Q: The target is a 4'-phosphopantetheinyl transferase from Bacilli, possibly just one domain of it.

Target sequence: MVEEAIELLKQQTGIATKAEDWGEESVTLGSYEVDPDTIPVGIELPSFVLATMYLYMANQQEFVVYFLEDSFTHQSIAKGLLVDGKLVWSAV

Starting nanobody, numbered sequentially along the chain: QVQLVESGGGLVRTGGSLRLSCAASGSISSLLLMKWYRQAPGLQREWIATILGSNFYSYASSVEGRFTGSRENEETVYLYLNNLEPEDTAVYYCEVSLILRPKHYWGQGTQVTVSS

Folding the sequences together gives this model.
Amino acid sequence: MVEEAIELLKQQTGIATKAEDWGEESVTLGSYEVDPDTIPVGIELPSFVLATMYLYMANQQEFVVYFLEDSFTHQSIAKGLLVDGKLVWSAV
Amino acid sequence: QVQLVESGGGLVRTGGSLRLSCAASGSISSLLLMKWYRQAPGLQREWIATILGSNFYSYASSVEGRFTGSRENEETVYLYLNNLEPEDTAVYYCEVSLILRPKHYWGQGTQVTVSS
Repeated sequence: MVEEAIELLKQQTGIATKAEDWGEESVTLGSYEVDPDTIPVGIELPSFVLATMYLYMANQQEFVVYFLEDSFTHQSIAKGLLVDGKLVWSAV
Repeated sequence: QVQLVESGGGLVRTGGSLRLSCAASGSISSLLLMKWYRQAPGLQREWIATILGSNFYSYASSVEGRFTGSRENEETVYLYLNNLEPEDTAVYYCEVSLILRPKHYWGQGTQVTVSS
């Protein structure tokens, strides 16, 4: 999981990081709590999602790589990269 | 609704220390990400520290080694300011973010003044 965040950040920004550079947290969110501007356009969310988020801070910038899954089934829904809270890359 | 109260600011001499606190109150379902910022007169607000969960801390290079954050519990974090210099004079703010949510909450700030 953190290895995927490392690779994604490197691919999208060229920044190389190590596992210890990242904070990790998970949270269950109701679909209404997810900012639609942070996920792929047109995604229909189940009532509850599990968000696993990796945080890296450098040079006054915040990088978040997240993975969303259905909270009940754990089926993958989406993943994305936020830079300073703005979605810069995402995939289903 | 979340309210944040910063405290612990004051006037200290160069080389002095302070402990700032940020206490959250109100209806909070989950507080994961707390950050410290500061703003000196005439300058842009500067990120200085991030506390994620119980055990992840990150610092801006300008304060690393001098400032230390800690989490007391889900509602309260501290920022220990050591070896203060006049350039650290600013209003210090905490921010709470509910990751992937549109809401960000800010306090009113606490003034830190470092005399030469």

A: The structures here are models, so every effect on binding is a prediction, not a measurement.

Q: What does G53I/L100K do? The binder's G53, in CDR2, grazes target E25. L100, in CDR3, lies against target L29, M53 and Y66, and forms a backbone hydrogen bond with target D35.

A: Predicted binding is much weaker, and the model cannot place the binder reliably. A charged lysine probably suits that hydrophobic patch poorly, though added bulk at 53 may also matter.

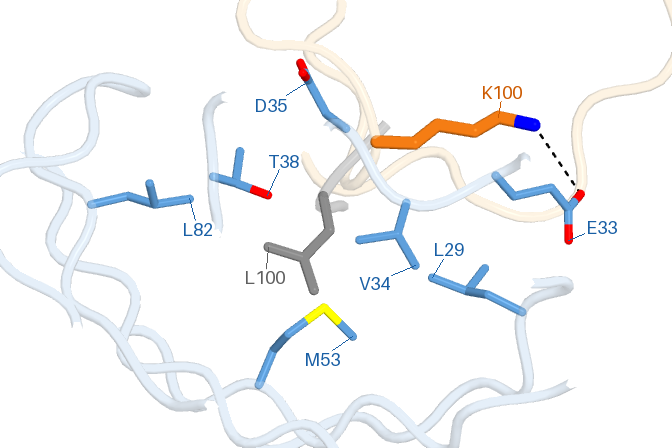
L100K near target L29, D35 and M53, with the old side chain gray, the new one orange and target residues blue. Here and below, any dashes link polar atoms that lie close in one sampled model; the text follows the consensus of the predictions, so the two can differ.

Q: And R101L/P102I, in CDR3? R101 forms a salt bridge with target E33, and P102 rests on target D35.

A: It scores below the starting design. Both new residues keep those neighbors, but leucine cannot pair with a charge, and framework W47 loses its hydrogen bond to target Q60. Either loss could contribute.

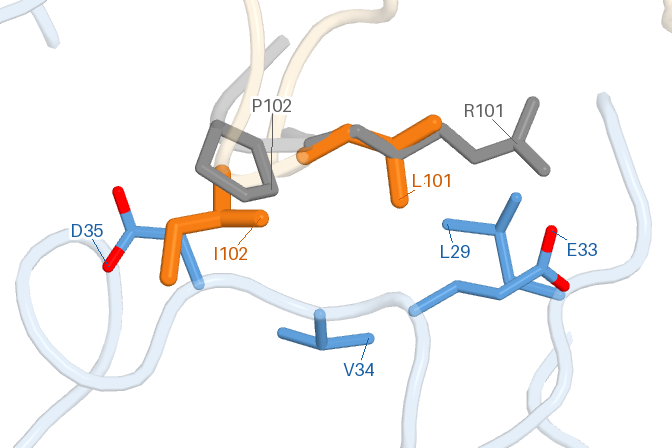
R101L/P102I beside target E33 and D35.

Q: What about L32F/F56S/L100G? L32, in CDR1, has no steady contact. F56, in CDR2, covers target D21, W22, G23 and L55, while L100 fills the hydrophobic patch.

A: The predicted effect is strongly negative, with no dependable pose. Stripping two large nonpolar side chains from the interface is a plausible cause.

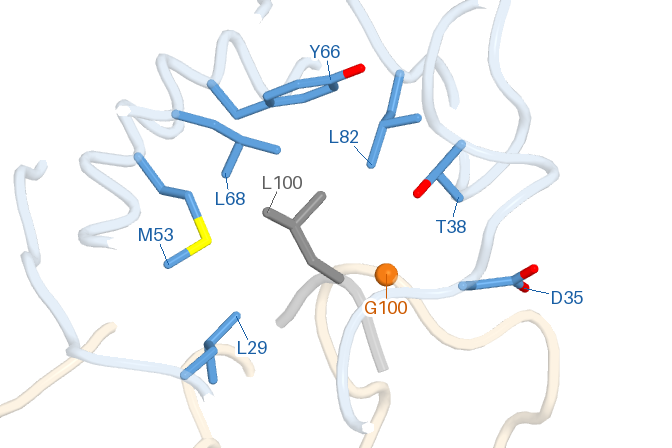
L100G with target L29, M53 and Y66.

Q: L32Y/S58T/L100S changes L32 and L100 again, plus CDR2's S58, which touches target M57. How does it fare?

A: By the model it is far less likely to bind, and its placement is uncertain. Serine is probably too small and polar to replace L100, but the substitutions cannot be separated.

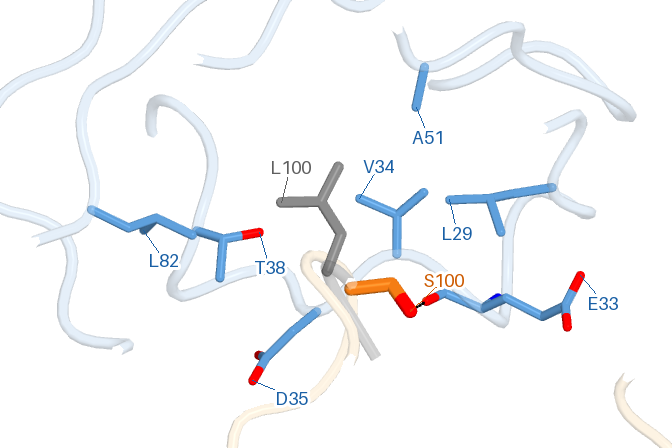
L100S with target L29, V34 and A51.

Q: What about L52I/F56E in CDR2? L52 contacts target G23, E25 and L55, next to F56's site.

A: Predicted binding is weaker. I52 touches target L55 and M57, E56 finds no steady partner, and R101's salt bridge disappears. Glutamate likely sits badly near the target's acidic D21.

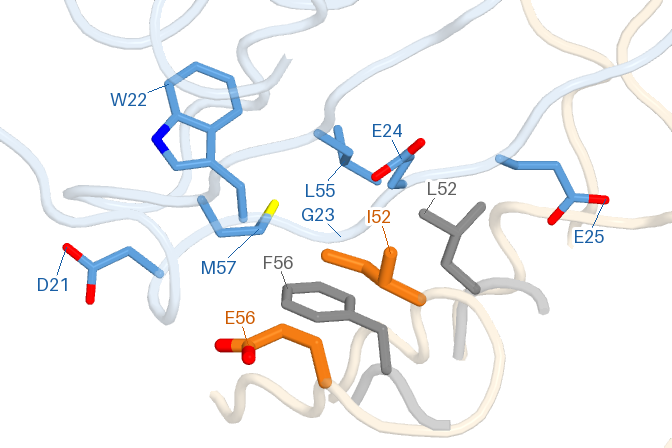
L52I/F56E near target D21, G23 and L55.

Q: L32F/F56L/L100I keeps the noncontacting L32 and both contact residues hydrophobic. What happens?

A: It scores below the start, and no trustworthy pose emerges. That suggests shape matters as well as hydrophobicity: leucine lacks a flat ring, and isoleucine branches closer to the backbone.

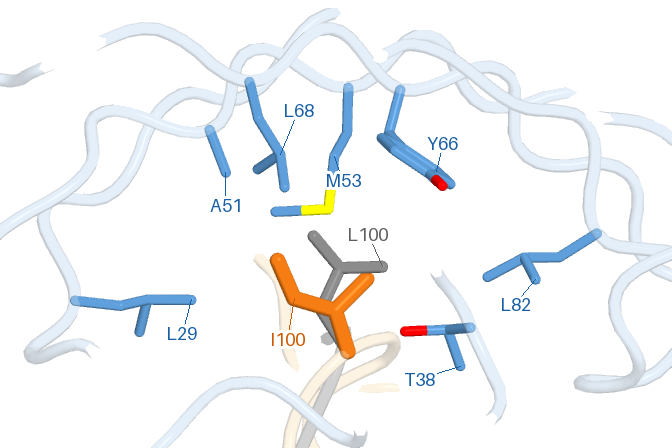
L100I among target L29, M53 and Y66.

Q: How about L52F/N55K/S58H, all in CDR2? L52 meets target G23, E25 and L55, N55 has no steady partner, and S58 touches target M57.

A: The predicted effect is positive, making this the current lead. F52 additionally reaches target E24 and M53, H58 hydrogen-bonds to target N59's backbone, and K55 stays free. CDR1's S29 also gains a hydrogen bond to target E33. Broader coverage of the target's strands may explain the gain.

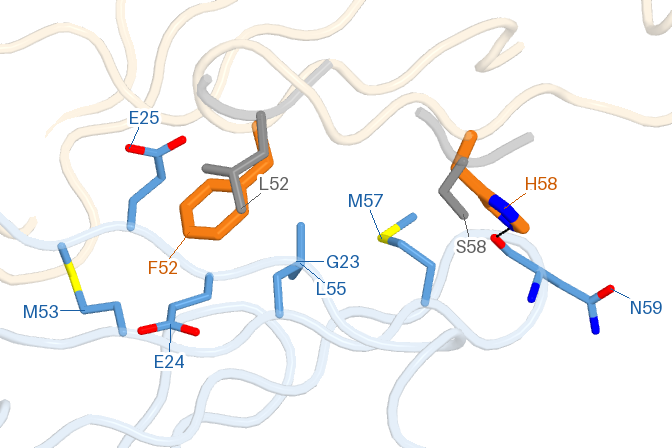
L52F/S58H with target E24, M53, M57 and N59.

Q: What does F52Q/F56W do to it? F52 spans target G23 to E25, M53 and L55; F56 now lies on target W22, G23, L55 and M57.

A: It scores far below the current lead, without a credible pose. Glutamine gives up an aromatic face, and tryptophan may be too bulky.

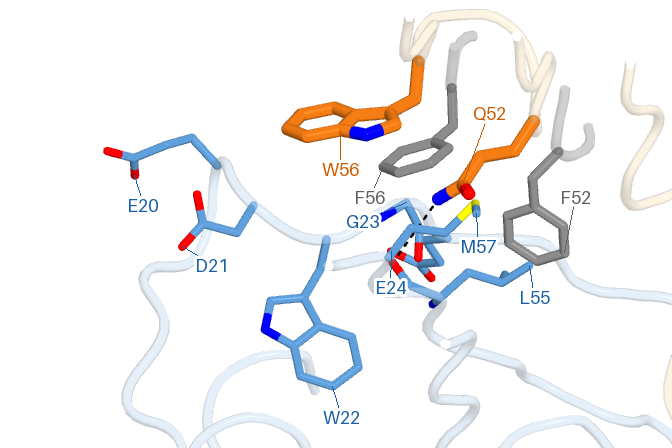
F52Q/F56W around target W22, G23 and L55.

Q: And L33N/K35R/I99F? In CDR1, L33 brushes target L55 and E62, and K35 forms a salt bridge with E62. CDR3's I99 contacts target M53 and V64.

A: Predicted binding is about unchanged, so the current lead stays. N33 hydrogen-bonds to target E62, R35 keeps the bridge, and F99 meets target L29, A51 and M53. These positions seem tolerant, unless gains and losses cancel.

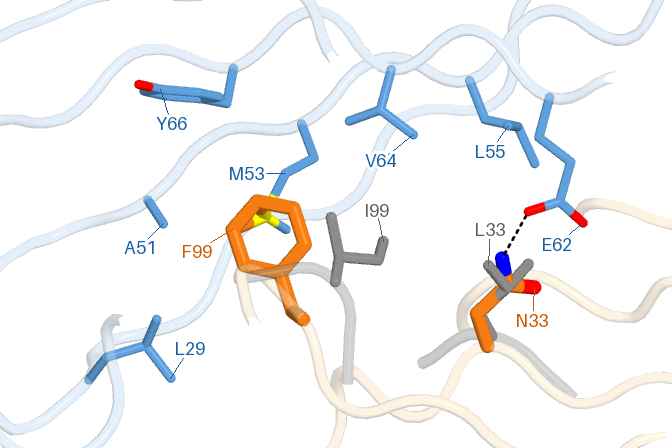
I99F/L33N near target A51, M53 and E62.

Q: What about L33F/L100K? L33 only skims the target, while L100 sits against target L29 and Y66.

A: The predicted effect is strongly negative. F33 reaches target L55 and V64, but K100 leaves the hydrophobic patch for target E33, and the backbone bond to target D35 is lost. Vacating that patch is the likely cost.

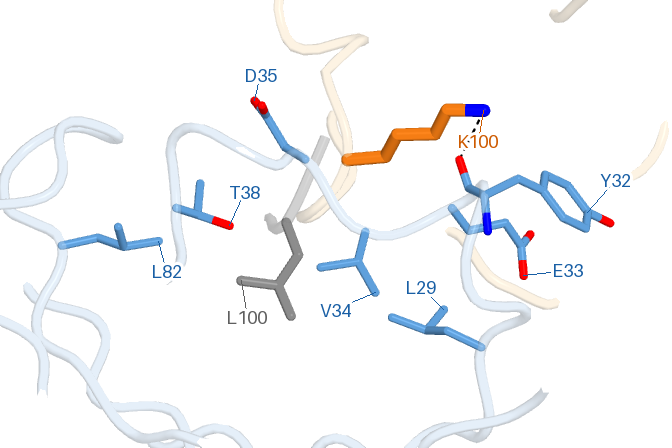
L100K with target L29, E33 and D35.

Q: How does S29R/H58D fare? S29 hydrogen-bonds to target E33, and H58 contacts target M57 and N59.

A: It is less likely to bind, by the model. R29 forms a salt bridge with target E33 and a hydrogen bond to target Y32, but D58 has no steady contact, and W47 and F56 each lose a neighbor. The new bridge apparently does not compensate.

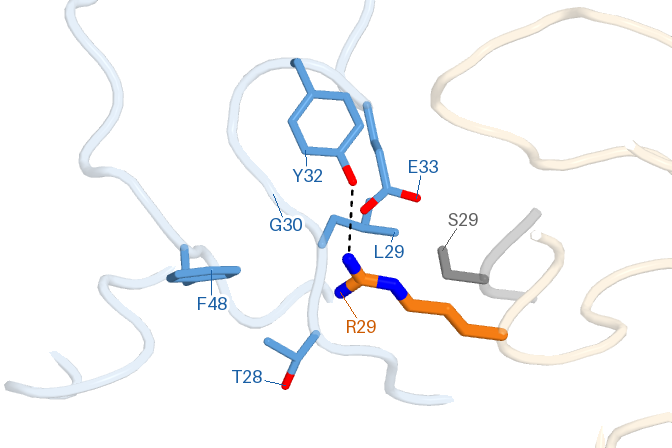
S29R beside target Y32 and E33.

Q: And F56L/R101H, which replaces the ring over target W22, G23, L55 and M57, and the arginine paired with target E33?

A: Predicted binding is weaker. L56 keeps only target G23 and L55, and H101 touches E33 without a salt bridge. Reduced coverage at 56 may be part of the cause.

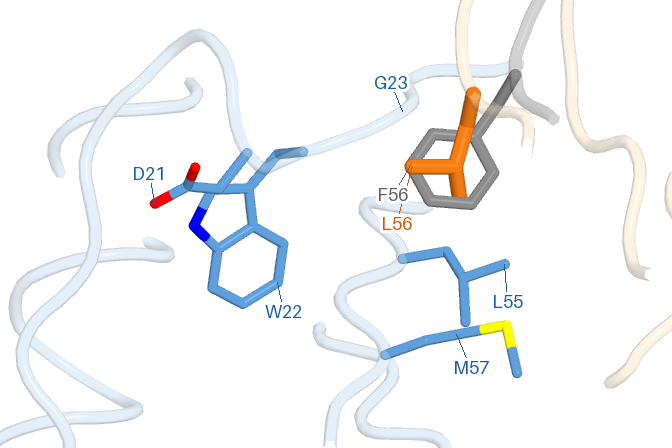
F56L with target W22, G23, L55 and M57.

Q: What about H58D/R101N, at the contacts with target M57, N59 and E33?

A: It scores level with the current lead, which is kept. Both new residues touch the target only lightly, while L100 gains contact with target V34 and a backbone hydrogen bond to target T38. These may offset the losses, so neither H58 nor R101's bridge looks indispensable.

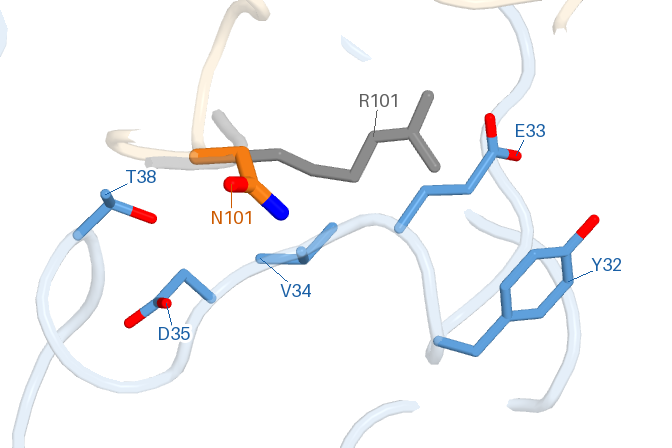
R101N near target E33, D35 and T38.

Q: What does S30D/S97H do? CDR1's S30 grazes target V27, and CDR3's S97 has no steady contact.

A: Predicted binding is stronger, and this becomes the current lead. D30 brushes target L29 and M53, and H97 target E62 and G85. L100 again gains target V34 and T38. Such light new contacts do not clearly explain the improvement.

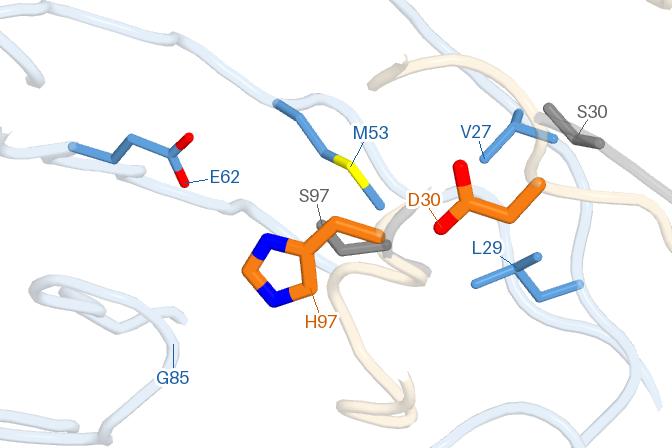
S30D/S97H with target L29, M53, E62 and G85.

Q: How about L100M/P102A? L100 contacts target L29, V34, M53 and Y66, with backbone bonds to target D35 and T38. P102 rests on those same two residues.

A: It scores far above the current lead and replaces it. M100 keeps both bonds and target L29 and Y66, trading V34 and M53 for L68. A102 still touches target D35. Flexible methionine may fit the patch better, or removing proline may let the loop settle.

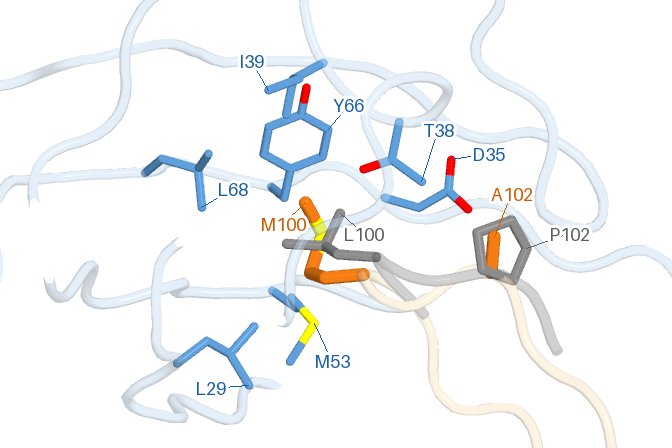
L100M/P102A with target L29, D35, Y66 and L68.

Q: And F52M/R101K, changing the ring over target G23 to E25, M53 and L55, and target E33's partner?

A: Predicted binding is much weaker. K101 preserves the salt bridge, but M52 misses target M53, and M100 loses its bond to target T38. Losing the ring, shifting CDR3, or both could be responsible.

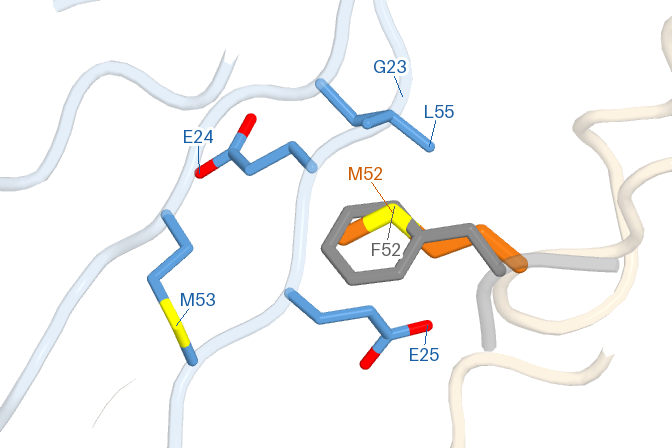
F52M with target G23, E25, M53 and L55.

Q: Which design is best overall, and what does this target want?

A: The best carries S30D/L52F/N55K/S58H/S97H/L100M/P102A. It scores far above the start, with a confidently modeled interface.

Final sequence: QVQLVESGGGLVRTGGSLRLSCAASGSISDLLLMKWYRQAPGLQREWIATIFGSKFYHYASSVEGRFTGSRENEETVYLYLNNLEPEDTAVYYCEVHLIMRAKHYWGQGTQVTVSS

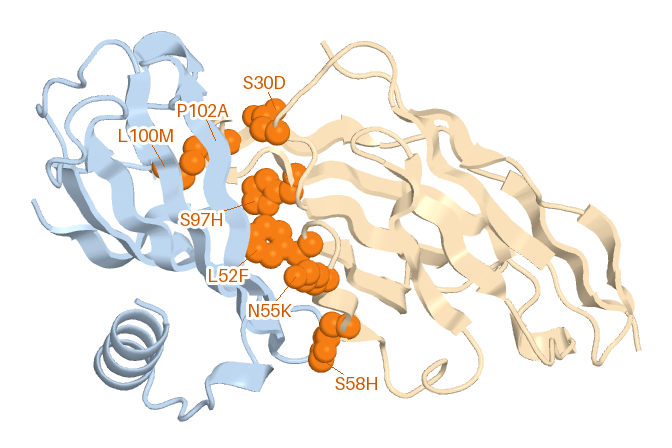
The final complex, with the target pale blue, the binder pale orange and changed side chains as orange spheres.

The predictions favor a long, flexible hydrophobic residue at binder position 100, against target L29, Y66 and L68, with its backbone bonded to target D35 and T38. Methionine there, paired with A102, does best. They also favor phenylalanines at 52 and 56 over the target's W22 to E25 stretch and L55, with binder W47 on target M57 and I99 on target M53.

Around these, the favored design pairs K35 and H97 with target E62, and R101 with target E33, although an extra salt bridge does not guarantee a better prediction.

The predictions argue against charged, tiny or beta-branched residues at 100, and against replacing either phenylalanine. Because substitutions always come in groups, each single-position preference remains an inference.